# Tuning a nanobody against a Leptospira DUF3293 protein

The starting design was a 120-residue nanobody, modeled against a DUF3293 domain-containing protein from Leptospira.

Target sequence: MDSYLKTRYLVFEPNLSIFAESFNPTLDRFLKEHGKKEWAYLTAFNPRSEVISSEKNRRRNDELKQELDGYSIFEGEGKGDDPDWIPESSFLVLGISERKAILLGKKFQQNAILIGRIGCRSKLKFLY

Starting nanobody: QVQLVETGGGLVQAGGSLRLSCAASGNISSINYMGWFRQAPGKQRELVAAINRGGRANYADSVKGRFTISRDNTKGSVYLQMNSLKPEDTAVYYCAALRVIALNSLQVYWGRGTQVTVSS

A model of the two together, with the target as the first chain:
Amino acid sequence: MDSYLKTRYLVFEPNLSIFAESFNPTLDRFLKEHGKKEWAYLTAFNPRSEVISSEKNRRRNDELKQELDGYSIFEGEGKGDDPDWIPESSFLVLGISERKAILLGKKFQQNAILIGRIGCRSKLKFLY
Amino acid sequence: QVQLVETGGGLVQAGGSLRLSCAASGNISSINYMGWFRQAPGKQRELVAAINRGGRANYADSVKGRFTISRDNTKGSVYLQMNSLKPEDTAVYYCAALRVIALNSLQVYWGRGTQVTVSS
């Protein structure tokens, strides 16, 4: 029986792990505590899935963070099963609509974003 | 390596239907999603539909309600049923298998593509 690999989407504080296509009662409680129903997990790293320098990635994430001014954001990183792949520094964003999250992902040339709503499975949304 | 074999493209009148098929073989245990992308002349390649291993589907807005992606668990095949076809659906359709490495780090295996032409 084969199982597929799962990328782990970490939030450093409050120490959460998120997986695509999954329910997450801990995240649901966190959303409720903040009075929010929707969320996204976003990065500006590696536009179009092309690896670029650490300095360029940091600058791109600084720009994304500026675009997220006004939202409650929490830092984390996306890490898959490939130990050679550098984790992608990312933000959990509370209270952001799916439409706004898609617009930001496209602006930063991202091929996917992670989105969700309280009580629902998370969704990996492809932006090609 | 993952190999993708596509069938089912062709010419169809507007309002008609077409069914695309894709068989995946090779090391498919690491594949998180399979799907269909399309590219019309002079346009960027765009997602049409994708389906995960559990059967949950994701569609482009332009095809919702008209196209249905499905999979056959016994054969490892993925299908795209295209109904109510429009001239704007004319494109080369590519089967794709996607391995999600990190949030924005995808490894994509592509088929050779199949032409779909919808005449008015």

Residues are numbered sequentially along each chain, without an antibody numbering scheme. The nanobody's CDR3 loop made most of the contacts. Its Leu103 lay among target residues including Tyr9, Tyr41 and Ile113, its Asn104 formed a web of hydrogen bonds, and its Leu106 rested on the target's Asn111, Phe126 and Tyr128. From CDR1, Tyr33 reached the target's Glu21, Leu124 and Phe126.

Each step mutated the baseline, meaning the best design so far. All structures and binding effects here were computed, and none has been tested experimentally.

## 1. p.Tyr33Ile and p.Leu103Trp

For this double mutant, predicted affinity fell relative to the starting design. No reliable pose emerged. Isoleucine could not keep Tyr33's hydrogen bond to the target's Glu21, and tryptophan may have crowded Leu103's site, but the two effects could not be separated.

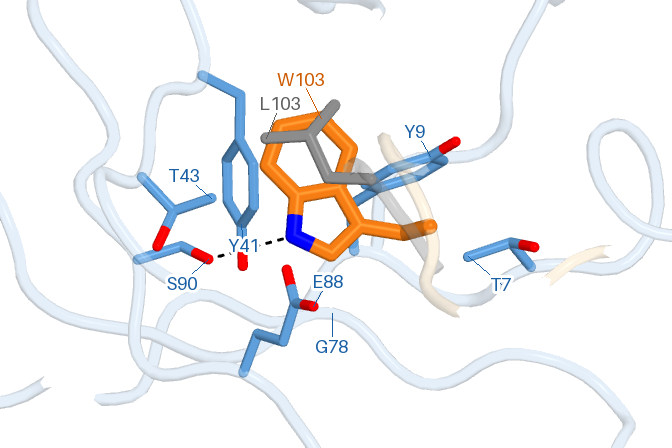
The p.Leu103Trp site near target Tyr9, Tyr41 and Glu88, with the old side chain gray, the new one orange and target residues blue. Dashes in these pictures mark polar contacts in a single prediction; the text counts only contacts that most of the models share.

## 2. p.Ser30Arg and p.Leu103Gly

The model classed this pair as affinity-enhancing. In CDR1, Arg30 grazed the target's Leu5, where serine had made no lasting contact. Gly103 gave up leucine's packing and its backbone bond to target Glu88, bonding instead to target Tyr9. The binder's Asn104 also gained contacts with target Tyr41 and Thr43, suggesting that CDR3 had resettled. Neither mutation was tested alone, and both entered the baseline.

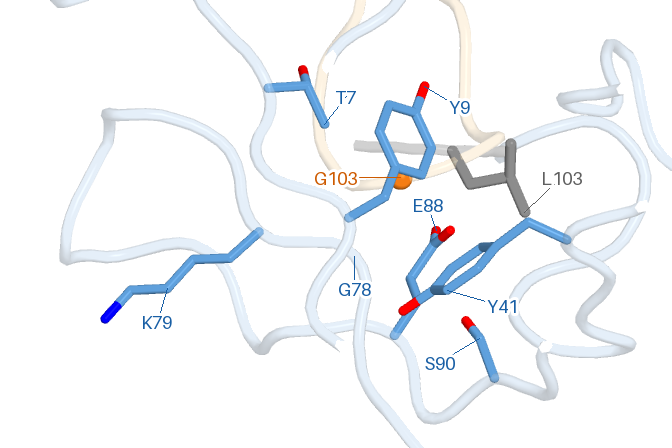
The p.Leu103Gly site with target Tyr9, Tyr41 and Glu88.

## 3. p.Asn104Asp and p.Leu106Ile

According to the prediction, these CDR3 mutations made the binder worse at holding the target. Asp104 lacked asparagine's hydrogen bonds to the backbone of target Tyr41 and Ala112, and brought a negative charge near target Glu88. Ile106 lost leucine's contact with target Tyr128. Either change could have been responsible.

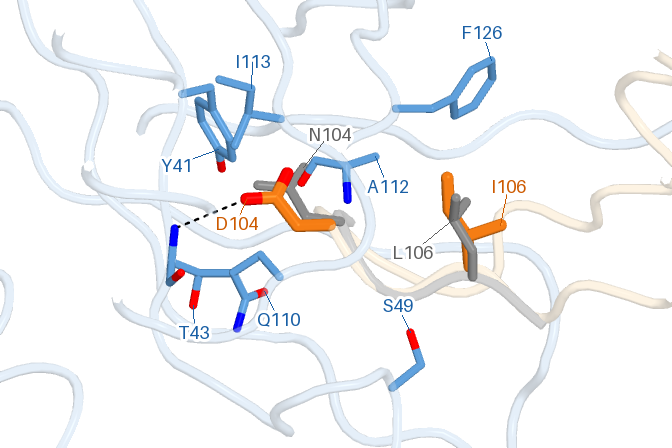
Mutations p.Asn104Asp and p.Leu106Ile with target Thr43, Ala112 and Phe126.

## 4. p.Leu106Trp

The binder bearing p.Leu106Trp was predicted to engage the target far less tightly than the baseline. Leucine had fitted against the target's Asn111, Ala112, Phe126 and Tyr128. Tryptophan yielded no trustworthy pose, perhaps because its double ring needed more room.

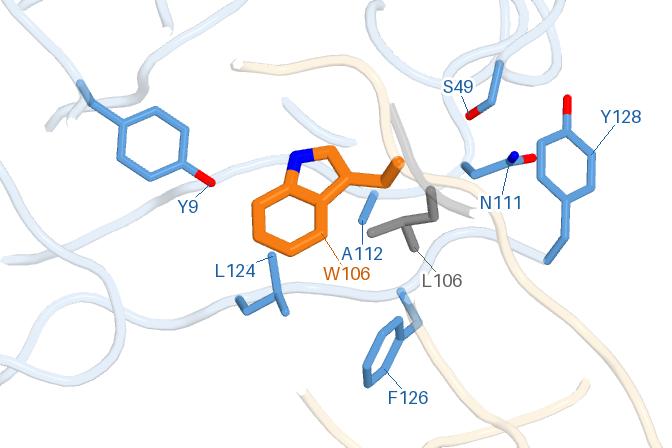
The p.Leu106Trp site with target Asn111, Phe126 and Tyr128.

## 5. p.Ala102Pro

This variant's modeled engagement faded sharply. Ala102 in CDR3 had leaned on the target's Glu88, and with proline the binder could not be placed confidently. Proline restricts the backbone and removes its amide hydrogen, which may have disrupted the loop's shape.

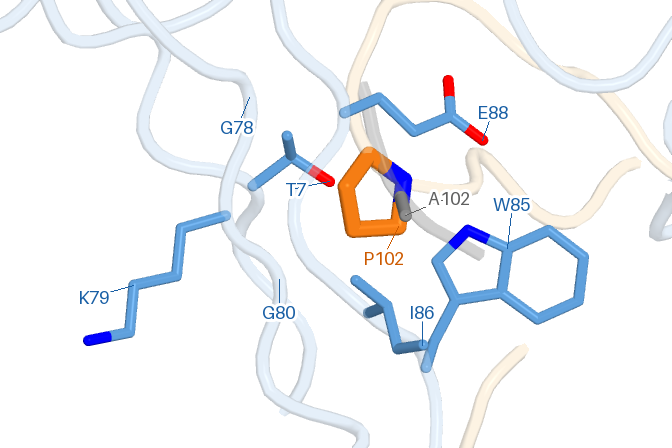
The p.Ala102Pro site with target Gly80, Trp85 and Glu88.

## 6. p.Leu106Tyr

With p.Leu106Tyr, computed affinity dropped steeply. No dependable pose replaced leucine's fit beside the target's Phe126 and Tyr128. Though smaller than tryptophan, tyrosine still put a rigid ring where a compact, branched side chain had been.

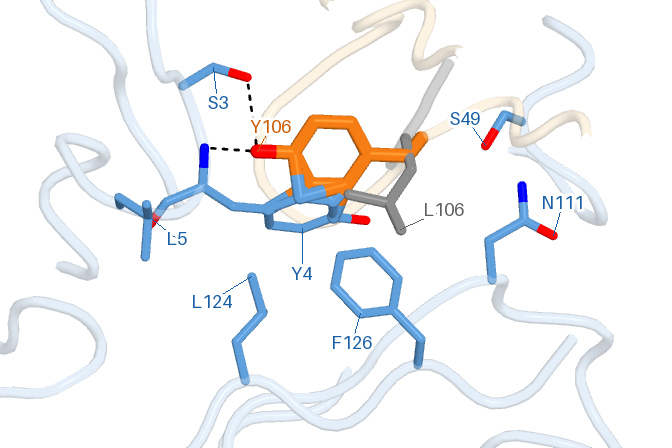
The p.Leu106Tyr site with target Ser49, Asn111 and Phe126.

## 7. p.Asn104Ile

The prediction marked p.Asn104Ile as affinity-lowering. Isoleucine packed against the target's Tyr9, Thr43, Ala112 and Ile113, but lost asparagine's side-chain hydrogen bonds and the backbone bond to target Glu88. The added hydrophobic contact apparently did not cover those losses.

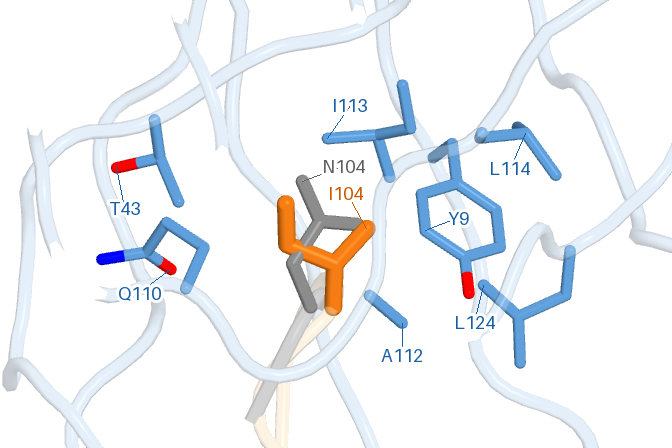
The p.Asn104Ile site with target Tyr9, Thr43, Ala112 and Ile113.

## 8. p.Leu106Phe

In the model, p.Leu106Phe left the binder much worse at holding the target, and its pose was uncertain. Phenylalanine lacks tyrosine's hydroxyl, so the ring itself seemed a poor match for leucine's spot against target Asn111 and Phe126.

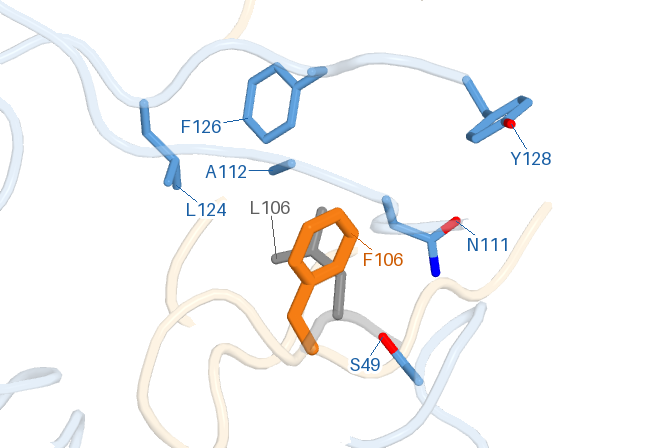
The p.Leu106Phe site with target Asn111, Phe126 and Tyr128.

## 9. p.Tyr33Leu

The binder carrying p.Tyr33Leu was expected to engage far less tightly than the baseline. No convincing pose was found. Tyrosine had done two jobs, hydrogen-bonding to the target's Glu21 while packing on its Leu124 and Phe126. Leucine offered neither the hydroxyl nor the flat ring.

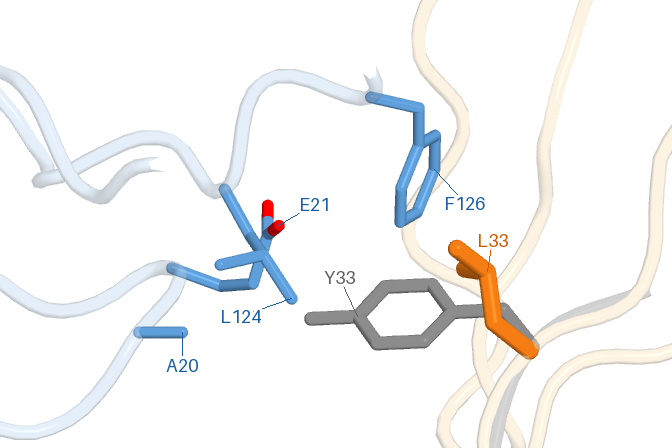
The p.Tyr33Leu variant laid onto the earlier design's pose, with target Glu21, Leu124 and Phe126.

## 10. p.Asn104Val

This variant's predicted engagement intensified, and it became the baseline. Valine surrendered asparagine's side-chain hydrogen bonds but packed on the target's Ala112 and Ile113. Unlike isoleucine, it kept the backbone bond to target Glu88. Being one carbon smaller may have let it fit this hydrophobic patch without displacing the loop.

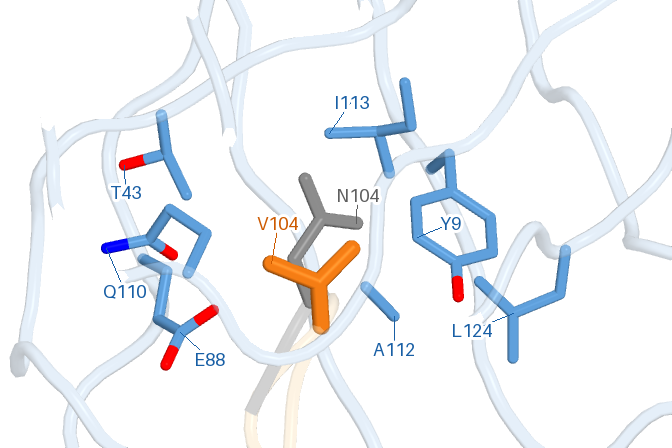
The p.Asn104Val site with target Glu88, Ala112 and Ile113.

## 11. p.Tyr33His and p.Ala50Gln

For this pair, predicted affinity fell far below the baseline, and no reliable pose remained. Histidine may have been too short to reproduce Tyr33's bond to target Glu21. In CDR2, glutamine added polar bulk where Ala50 had only brushed target Phe126. Their separate effects were unknown.

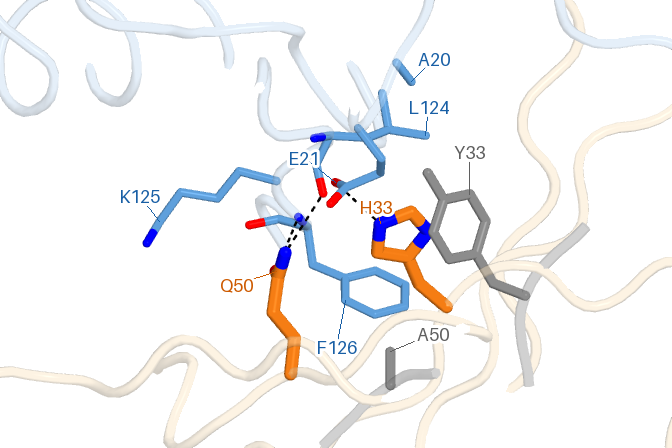
Mutations p.Tyr33His and p.Ala50Gln with target Glu21, Leu124 and Phe126.

## 12. p.Gly103Gln

The model classed p.Gly103Gln as strongly affinity-lowering. Glycine had bonded to the target's Tyr9 through its backbone, whereas glutamine left the pose unresolved. The loop's close approach there may have left little room for a side chain.

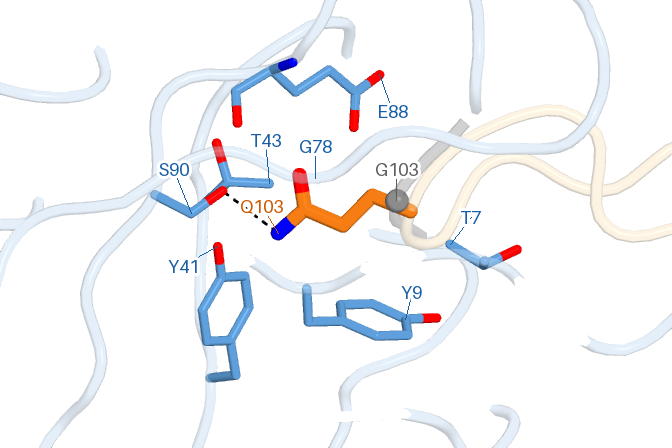
The p.Gly103Gln site with target Tyr9, Tyr41 and Glu88.

## 13. p.Asn58Gln

According to the prediction, p.Asn58Gln made the binder better at holding the target. Asparagine, in CDR2, had only skimmed the target's Lys123. Glutamine hydrogen-bonded to the backbone of target Leu124 and Phe126 and packed on Phe126, probably because its extra methylene brought the amide within reach of that strand. The binder's Val108 and Trp110 lost contact with target Tyr128, but the mutation was carried forward.

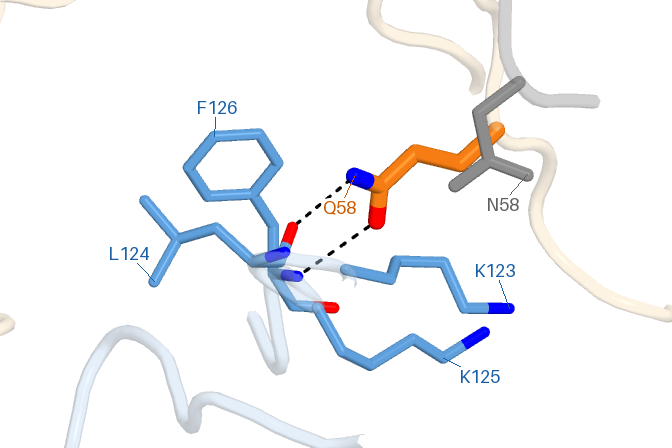
The p.Asn58Gln site with target Lys123, Leu124 and Phe126.

## 14. p.Gly103His

The binder bearing p.Gly103His was predicted to engage far less tightly than the baseline. Yet histidine kept the backbone bond to target Tyr9, added one to the backbone of target Tyr41, and packed widely around both. These contacts did not explain the result, though strain or the burial of a polar ring might.

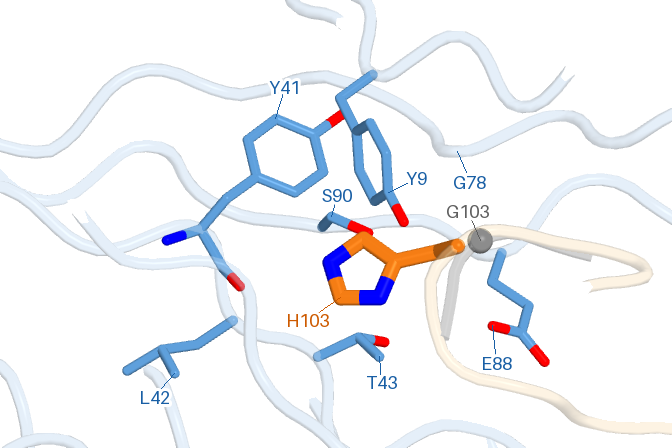
The p.Gly103His site with target Tyr9, Tyr41, Thr43 and Glu88.

## 15. p.Asn52Val

This variant's computed engagement strengthened, making it the new baseline. In CDR2, asparagine had hardly reached the target's Glu21, while valine packed on both Glu21 and Leu5. The binder's Tyr33 also gained contact with target Leu5, suggesting that a small hydrophobic cluster had formed.

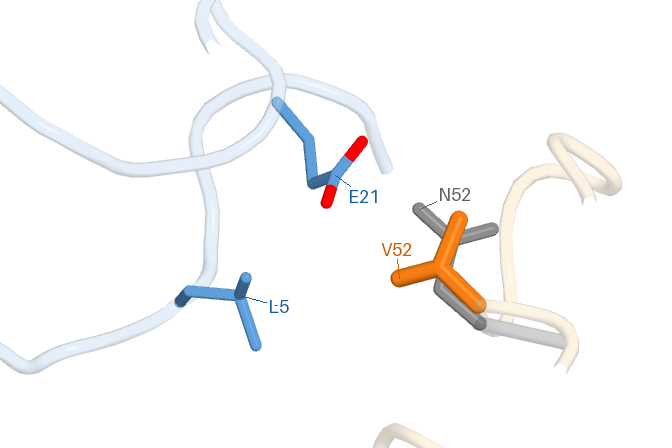
The p.Asn52Val site with target Leu5 and Glu21.

## 16. p.Asn32Gln and p.Val104Tyr

For these two mutations together, modeled affinity fell steeply. In CDR1, Gln32 kept asparagine's contact with target Leu5 and added a bond to the backbone of target Tyr4. Tyr104 reached the target's Tyr41 and Ser90 but lost valine's backbone bond to Glu88. That loss echoed p.Asn104Ile, though the paired change prevented assigning blame.

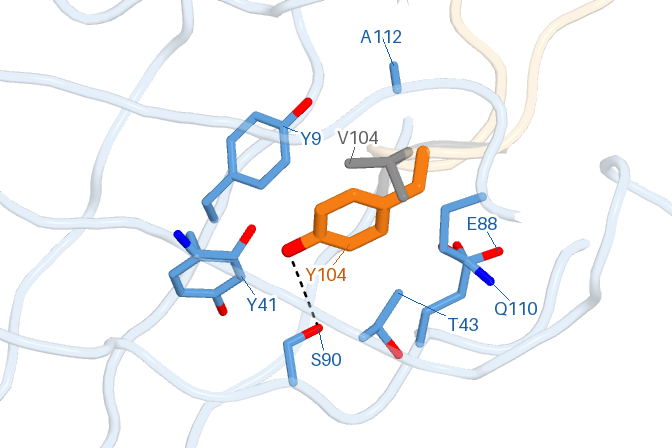
The p.Val104Tyr site with target Tyr41, Glu88 and Ser90.

## 17. p.Val100Ser

The prediction labeled p.Val100Ser strongly affinity-lowering. This CDR3 position traded packing on the target's Thr7 for a hydrogen bond to it, and the binder's Tyr33 lost contact with target Leu5. A hydroxyl that water could satisfy equally well was probably a poor exchange for valine's nonpolar surface.

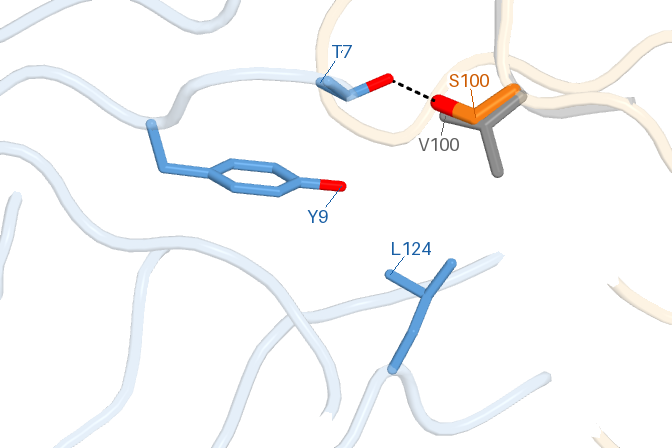
The p.Val100Ser site with target Thr7, Tyr9 and Leu124.

## 18. p.Leu106Phe

Tried on the updated baseline, p.Leu106Phe was again predicted to make the binder much worse at holding the target. This time a pose emerged. The ring kept contact with target Asn111 and Phe126 and gained Ala112 and Leu124, but lost Tyr128. As with the other aromatics here, poor shape fit was a plausible cause.

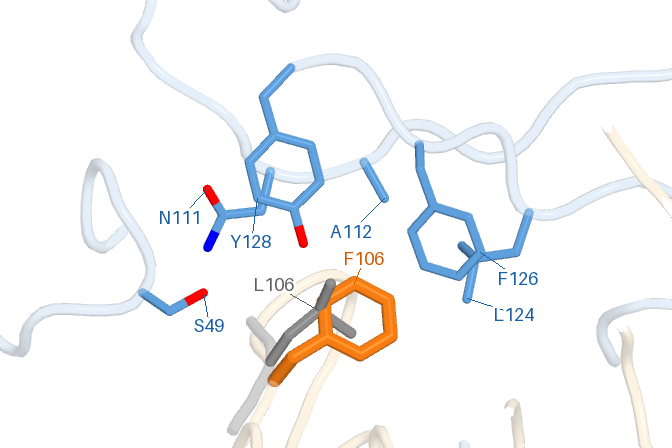
The p.Leu106Phe site with target Ala112, Leu124, Phe126 and Tyr128.

## What this target wants

The best design came from step 15 and carried p.Ser30Arg, p.Asn52Val, p.Asn58Gln, p.Leu103Gly and p.Asn104Val. Its predicted binding was far better than the starting design's, with a confidently modeled interface.

Final nanobody: QVQLVETGGGLVQAGGSLRLSCAASGNISRINYMGWFRQAPGKQRELVAAIVRGGRAQYADSVKGRFTISRDNTKGSVYLQMNSLKPEDTAVYYCAALRVIAGVSLQVYWGRGTQVTVSS

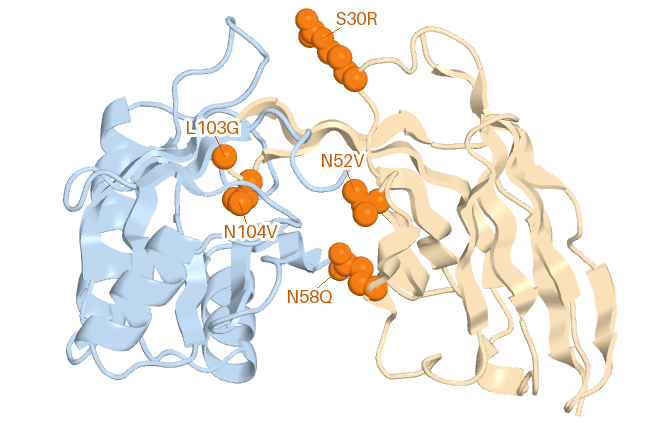
The final complex, with the target pale blue, the binder pale orange and side chains that differ from the start as orange spheres.

The predictions favored a compact CDR3 that bonded to the target through its backbone: Gly103 to target Tyr9, Val104 to target Glu88 and Leu106 to target Ser49. They also favored modest hydrophobic side chains, with Val100 on the target's Thr7, Val104 on its Ala112 and Ile113, and Leu106 on its Phe126 and Tyr128.

Outside CDR3, they favored Tyr33 for linking the target's Glu21 to its Leu124 and Phe126 patch, a small nonpolar Val52 against target Leu5, and Gln58 for reaching the backbone of the target's Leu124 to Phe126 strand.

They disfavored replacing the binder's Tyr33, or giving it serine at 100, proline at 102, bulky side chains at 103, anything larger than valine at 104, or aromatic rings at 106. Extra contacts alone were no guarantee of better predicted binding.